# Mutating a minibinder against an HxlR family regulator

The target is an HxlR family transcriptional regulator from Actinomycetes.

Target sequence: METEDGTSTTPGEPGVTGDRRGDLFSPDCPTRRLLDRLGTKWTSMVVGSLADGGELRFTELRRRAPGISQKMLSTTLQNLVLDGLVARRVEDTVPPRVHYRLTELGASLEIPLSALRDWAQENMARIDDHRTRTEADREVR

Starting binder sequence: MDDRYAGLPPKARRIIREFRDYIEAHGIRDPRDAMDPFFKEYIRRYGGSDADMVAQILAWAVVHFLEEAAQ

Predicted structure:
């Protein structure tokens, strides 16, 4: 039974949460916020590469993502570290190296990301084809 | 100011010093912005035989430079 606690909504109270944070119509929707954070294609590729390869060095990740700039890879990794999805290990040795691995939370994120990549592999050709036909029809007009 | 780089091999220290100098000379605020142009210039000047080592050192240096900037 939903409480009709139309009373004061003290910040932090569960009944008012902002549970609307799961509400798709709220600007603070967790799904919307997550998608904003995952904003580049490189995030999915980096998380997937770490899930597949375990702990990887920066240059190993670079090789697994042809075309990524060093700036973009560094930025992507740092954001993932700041969000607690990737752990960074720094070696001050010969040669100096930085290693990355998924945290438990990051590994849990790979599950839905892998499903999304699988869906895209199965369906993007059909999506692209439909768009091409629609754009060609509009040009004739 | 501690010399956190003193235990690194001389070649790594030189690369890190050149990278820091590059950042300062070009007025770059975010060291990540310097990674690709410095790497390209390094390879042009010295050849590509050390490419993976240089990339690893730059990634390492950026982590430390960003930590310094966060102070």
């Amino acid at each position: 039974m939903e409480t009709e606690d139309g009373t004061s909504t003290t910040p932090g109270e569960p009944g008012v949460t902002g549970d609307r944070r799961g509400d798709l119509f709220s600007p603070d929707c967790p799904t919307r916020r997550l998608l904003d954070r995952l904003g580049t294609k490189w995030t999915s590729m980096v998380v997937g590469s770490l899930a597949d390869g375990g702990e990887l060095r920066f240059t190993e990740l670079r090789r697994r993502a042809p075309g990524i700039s060093q700036k973009m890879l560094s930025t992507t990794l740092q954001n993932l570290v700041l969000d607690g999805l990737v752990a960074r290990r720094v070696e001050d040795t010969v040669p100096p190296r930085v290693h990355y691995r998924l945290t438990e939370l990051g590994a849990s994120l790979e599950i839905p990301l892998s499903a999304l990549r699988d869906w895209a592999q199965e369906n993007m050709a059909r999506i692209d084809d439909h768009r091409t036909r629609t754009e060609a029809d509009r040009e004739v007009r | 100011m501690d010399d956190r780089y003193a235990g690194l091999p001389p070649k790594a220290r030189r690369i890190i010093r050149e990278f820091r100098d590059y950042i300062e000379a070009h007025g770059i605020r975010d060291p990540r912005d310097a990674m690709d142009p410095f790497f390209k210039e390094y390879i042009r000047r010295y050849g590509g035989s050390d490419a993976d080592m240089v990339a690893q050192i730059l990634a390492w240096a950026v982590v430390h430079f960003l930590e310094e900037a966060a102070q």

All structures and binding outcomes here are computed predictions, not measurements.

## Helix 3 and neighbouring helix 2

The modeled complex suggests that W60Y leaves binding about where it is in the starting design. On binder helix 3, W60 lies against target V90, D92, P96, R97 and V98, and hydrogen bonds to D92 and the E91 backbone. Tyrosine gives up R97 and E91 but keeps the rest, so a smaller aromatic ring with a donor appears sufficient. The starting sequence remains the working design.

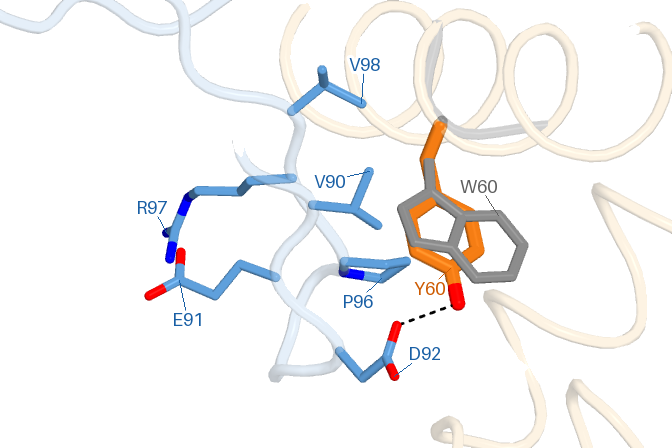
W60Y, with the old side chain gray, the new one orange and target residues, including V90, D92, P96 and V98, blue. Each close-up shows one of several predicted models, with close polar atoms joined by dashes; the discussion ignores those that don't recur across predictions.

What A59Q is predicted to do to binding is improve it. The alanine, also on helix 3, touches only target F58. Glutamine additionally reaches target S74 and V98 and hydrogen bonds to S74 and Y100. Pairing its amide with these polar groups probably outweighs the contact that binder V63 loses with target V98. A59Q enters the working design.

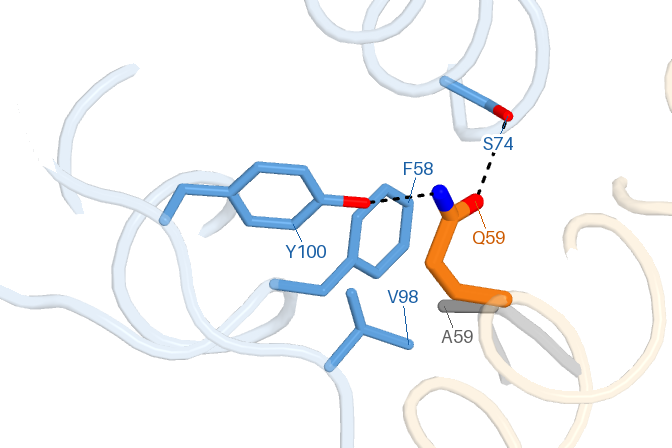
A59Q among target F58, S74, V98 and Y100.

The computed binding outlook for F39H+M53E+W60Y is likely positive. On helix 2, histidine keeps the phenylalanine's contact with target Q70 and adds a hydrogen bond to it. E53 settles against target P95, which methionine only grazed. Y60 behaves as before, and binder V63 regains target V98. Since W60Y alone was neutral earlier, the gain may come from the other mutations, but neither is isolated. All three are carried forward.

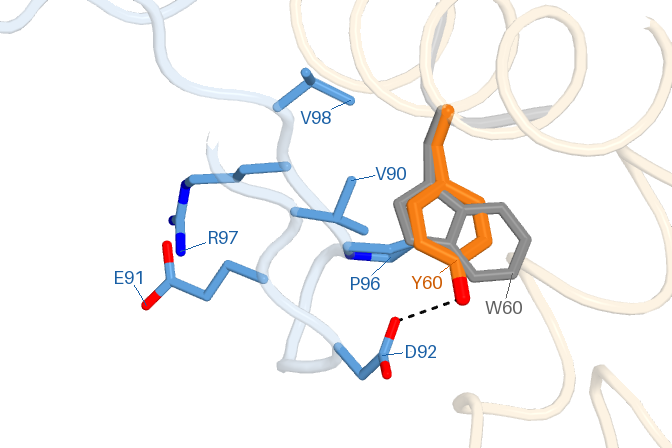
W60Y, from the triple mutant, beside target V90, D92, P96 and V98.

Introducing Q59A into the working design lowers its predicted affinity. The reversion removes the hydrogen bonds to target S74 and Y100 and leaves only the F58 contact, supporting the idea that glutamine's reach and polar tip matter. Q59 stays.

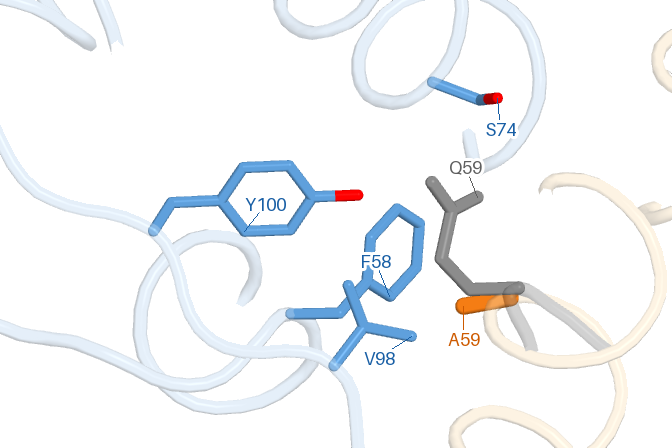
Q59A with target F58, S74, V98 and Y100.

With R32V+E53R+Y60F in place, the binder is expected to bind far worse. On helix 2, position 32 trades target S74 for K71. R53 finds no lasting partner, and F60 keeps the ring contacts but has no hydroxyl to donate to target D92. Nearby, binder Q56 shifts from target T59 to P96, while binder I57 loses P96. The missing hydrogen bond is one plausible cost among several, and the mutant is dropped.

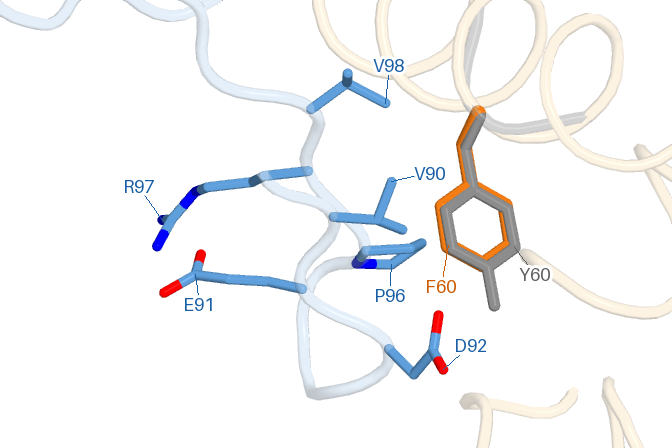
Y60F, from the triple mutant, with target V90, D92, P96 and V98.

The model suggests that R32Y loosens binding relative to the working design. Arginine rests against target S74, whereas tyrosine spreads over K71, S74, T75 and Q78. Elsewhere, however, binder M35 loses target F58, binder V63 loses target V98, and the salt bridge from binder E67 to target R88 breaks. The ring may gain its contacts by displacing the rest of the interface. R32 is kept.

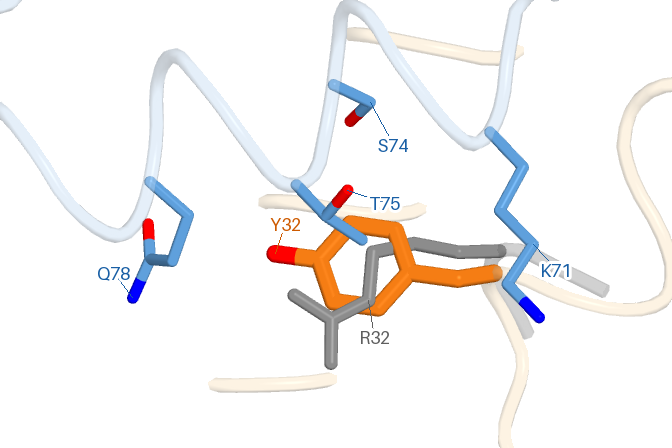
R32Y alongside target K71, S74, T75 and Q78.

The predicted effect of Q59M is to reduce binding. Methionine is similar in length to glutamine and still meets target F58, S74 and V98, but the hydrogen bonds to S74 and Y100 disappear. Binder M35 also loses target S74. Filling the space seems insufficient, so glutamine remains.

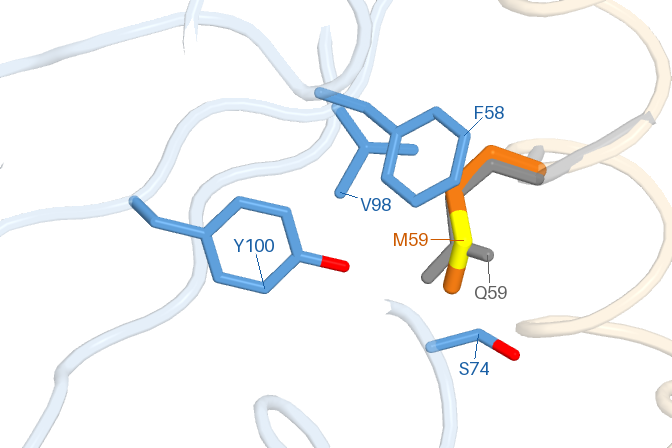
Q59M facing target F58, S74, V98 and Y100.

## Along the length of helix 3

For D52K+E53S+I57V, the predicted outlook is strongly negative. In the working design, D52 forms a salt bridge with target R63, while E53 and I57 lean on the target's loop prolines, P95 and P96. The mutant cannot be placed reliably, so its contacts are unknown. Repulsion between lysine and target R63 is a reasonable suspect, though the shortened side chains may also contribute. None is retained.

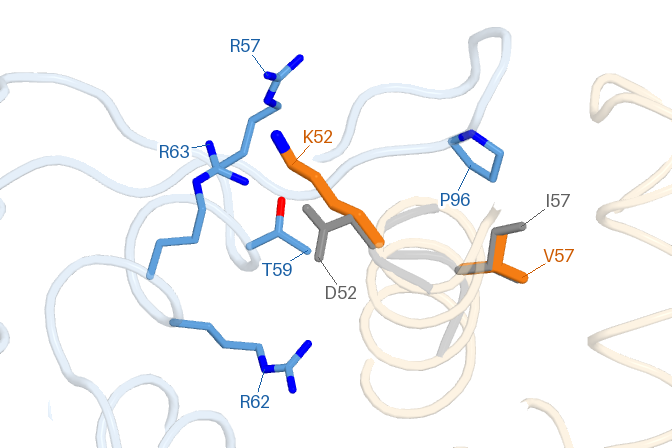
D52K and I57V, laid onto the working design's pose, near target R57, T59, R62, R63 and P96.

Introducing D52N+Q56H+E67N sharply lowers computed affinity. The asparagines remove the charges that paired with target R63 and R88, and histidine replaces the glutamine touching target T59. No dependable binding geometry emerges. The result fits a need for acids opposite these arginines, but Q56H could share the blame. The working design is unchanged.

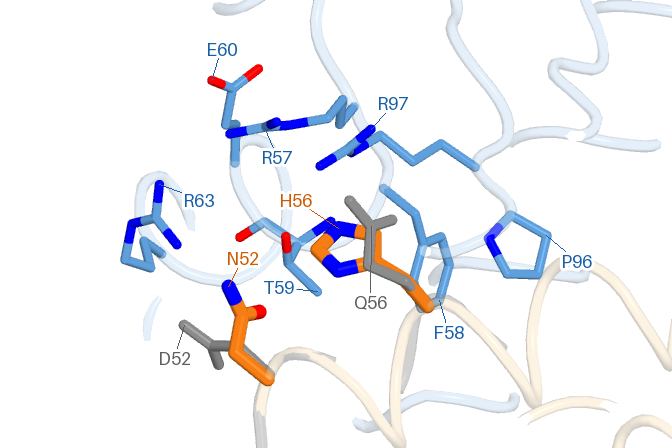
Q56H and D52N, superimposed on the working design's pose, with target R57, T59, R63 and R97.

The modeled complex suggests that Q59L greatly loosens binding. Leucine touches target F58, V98 and Y100, but loses S74 and the glutamine's hydrogen bonds, and binder V63 slips off target V98. Its branched shape may fit poorly, although the contacts do not clearly explain why it fares worse than alanine. Q59 stays.

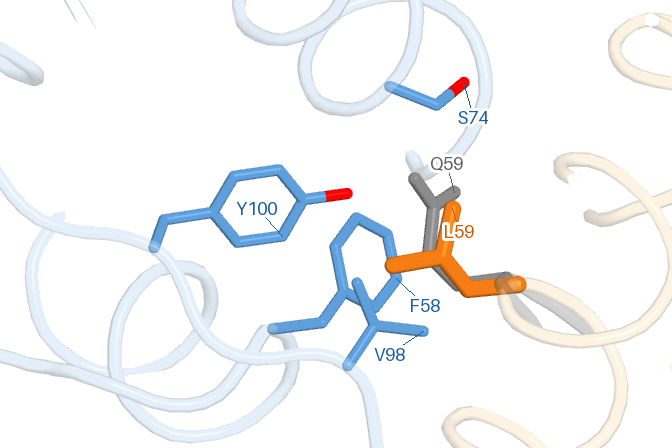
Q59L amid target F58, S74, V98 and Y100.

## The face shared by helices 2 and 3

What H39V+A55G+Q59F does to predicted binding is reduce it severely. Valine cannot reproduce the histidine's hydrogen bond to target Q70, nor phenylalanine the glutamine's bonds to target S74 and Y100. A55 only skims the target, but glycine there could destabilize helix 3. With the mutant's placement uncertain, these remain inferences, and it is set aside.

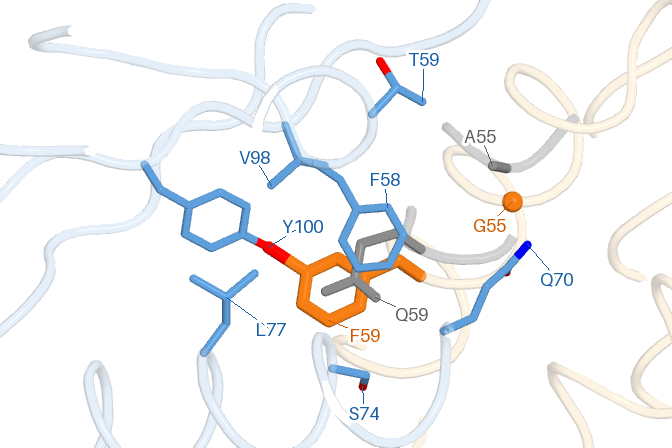
Q59F and A55G with target F58, T59, Q70, S74 and Y100.

The modeled outlook for R32Y+Y60F+V63A is strongly negative. There is no trustworthy complex to inspect. R32Y is already unfavorable alone, Y60F removes the donor to target D92, and V63A trims a side chain that meets target R88 and V98. These costs may accumulate, and none of the mutations is kept.

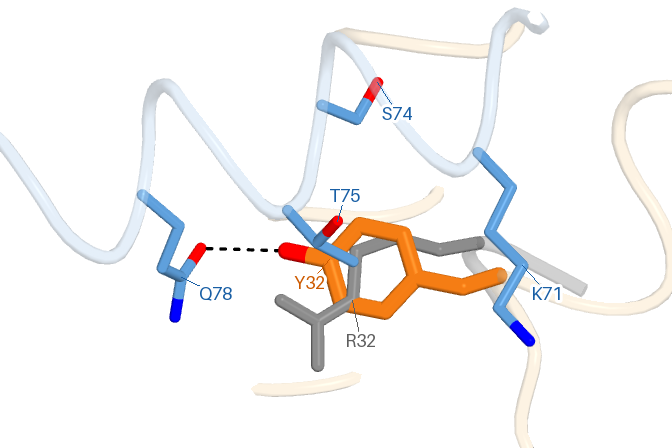
R32Y, from the triple mutant, near target K71, S74, T75 and Q78.

Introducing I57M+Y60E+V63M greatly lowers expected affinity. E60 forms a salt bridge with target R88 and still touches V98, but abandons V90, D92 and P96. M57 has no stable contact, and M63 turns to target Q78. Binder L8 and A12 also lose target P96, with L8 moving to target P95. The new salt bridge apparently cannot replace the grip around that loop, and the working design stands.

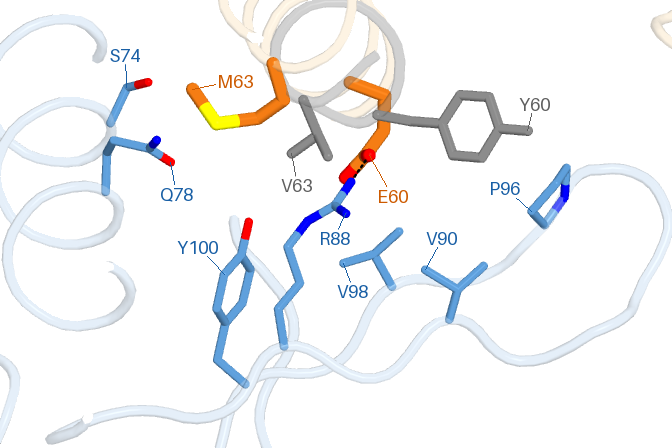
Y60E and V63M with target Q78, R88, V90, P96 and V98.

## Around target T59 and the interface rim

With Q56D in place, the binder plausibly binds better, according to the model. Glutamine at this helix 3 position touches only target T59. Aspartate contacts target R57, T59 and R97, forms a salt bridge with R57, and hydrogen bonds to the side chain and backbone of T59. A short carboxylate seems well matched to this basic, donor-rich patch, even though binder V63 loses target V98. Q56D joins the working design.

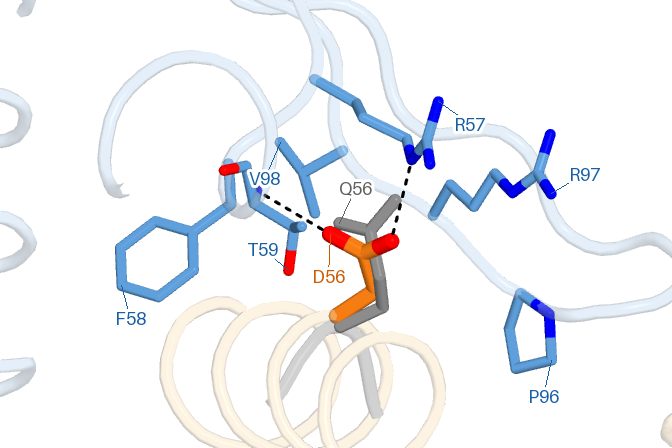
Q56D beside target R57, T59 and R97.

Modeling suggests that A12E+M35N+D36Y loosens binding drastically. In the working design, A12 on helix 1 touches target P96. On helix 2, M35 lies against target F58, Q70 and S74, and D36 hydrogen bonds to the backbone of target Q70 and K71. The mutant has no well-defined placement. Making nonpolar contacts polar and replacing a compact acceptor with a ring could each hurt, and the mutant is dropped.

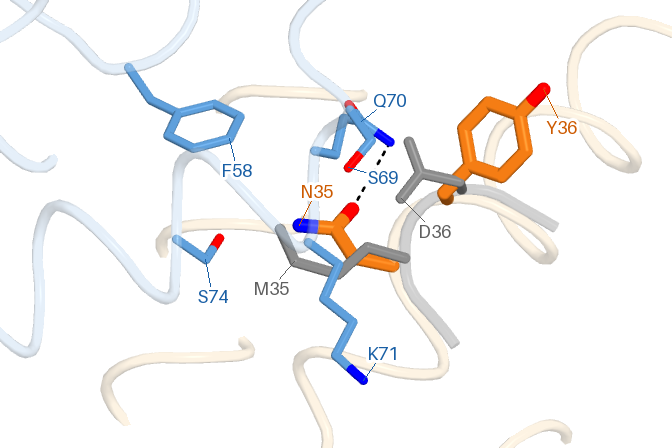
M35N and D36Y with target F58, S69, Q70, K71 and S74.

What L8K does to predicted binding is essentially nothing. In this binder loop, lysine keeps leucine's contacts with target D92 and P96 and adds a salt bridge to D92, while binder Y60 loses its close packing against that aspartate. The gain and loss may cancel. L8 stays.

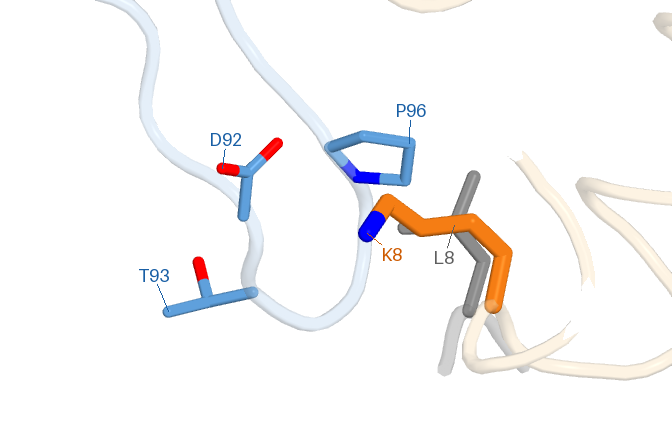
L8K next to target D92, T93 and P96.

The computed outlook for V62I is likely neutral. Either side chain at this helix 3 position merely brushes target S74, so the added carbon probably has little to engage. Binder V63 recovers target V98 without evident benefit, and V62 is retained.

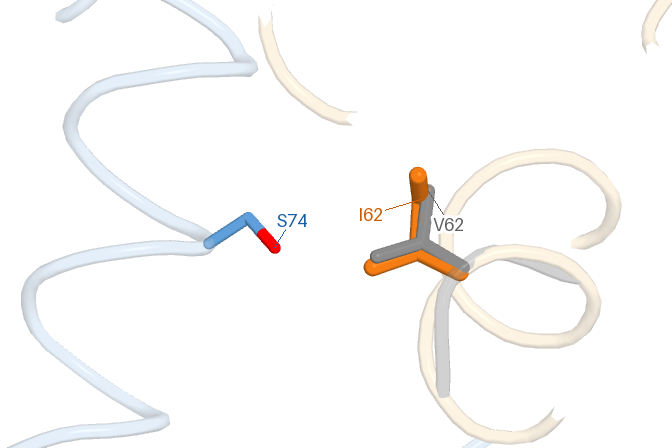
V62I near target S74.

## The middle of helix 3

Introducing D56K sharply lowers predicted affinity. The mutant yields no reliable complex, but chemistry suggests a reason. Lysine cannot accept the hydrogen bonds from target T59, and it brings positive charge toward target R57 and R97. This fits the order at the position, with aspartate ahead of glutamine and lysine far behind aspartate. D56 stays.

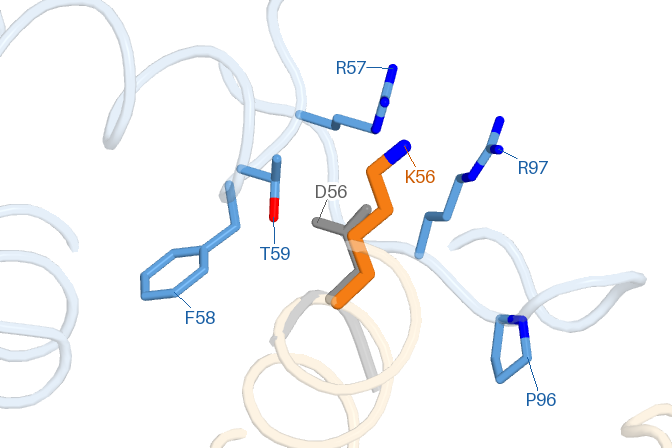
D56K, laid onto the working design's pose, with target R57, T59 and R97.

With A55L+Q59E+Y60H in place, the modeled binder plausibly binds worse. L55 presses against target F58, T59, R62 and Q70, which alanine scarcely reached, and E59 retains the hydrogen bonds to target S74 and Y100. H60 still bonds to target D92 and touches P96, but loses V90 and V98. The smaller ring, a partly buried charge at 59 or crowding at 55 could each be responsible. The mutant is not adopted.

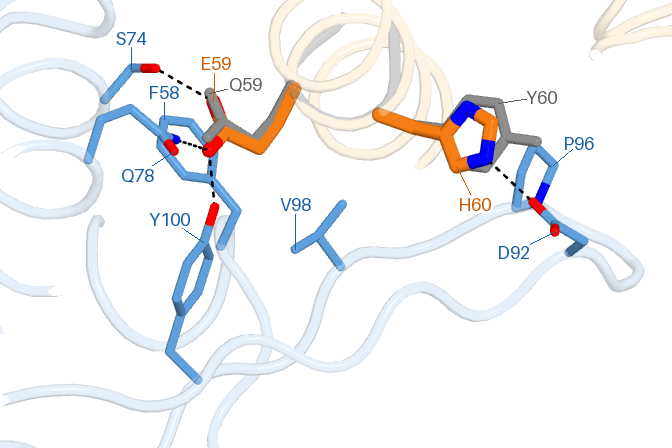
Y60H and Q59E with target F58, S74, D92, P96, V98 and Y100.

## The whole interface

The best design carries F39H+M53E+Q56D+A59Q+W60Y and is predicted to bind far better than the start, with a confidently modeled interface.

Final binder sequence: MDDRYAGLPPKARRIIREFRDYIEAHGIRDPRDAMDPFHKEYIRRYGGSDADEVADILQYAVVHFLEEAAQ

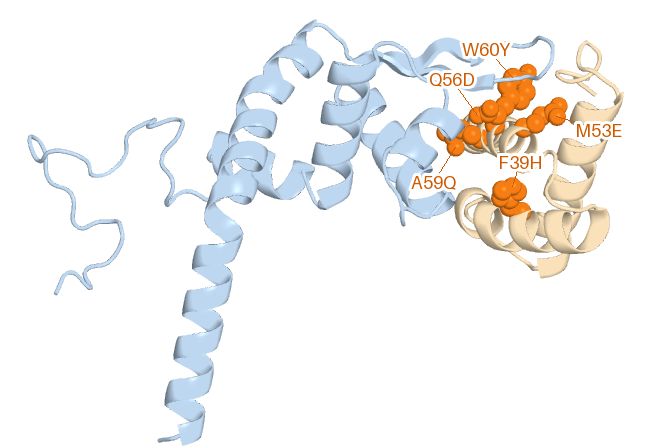
The final complex, with the target pale blue, the binder pale orange and side chains that differ from the start as orange spheres.

The predictions most clearly favor two binder residues: aspartate at 56, facing target R57 and T59, and glutamine at 59, hydrogen bonding to target S74 and Y100. At 60 they favor a large aromatic donor, tyrosine or tryptophan, that covers target V90, P96 and V98 while bonding to D92.

Support for other positions is less direct because it comes from combined mutations. It points to acids at binder 52 and 67 opposite target R63 and R88, histidine at 39 for target Q70, and glutamate at 53 beside target P95. It also favors keeping binder M35 and D36 against the target's Q70 region, and nonpolar binder A12 and I57 around target P96.

The predictions argue against lysine at 56, nonpolar residues at 59 and tyrosine at 32, and more tentatively against positive charge at 52 or 53. An added contact appears to help only when its chemistry suits the site and the main interactions elsewhere survive.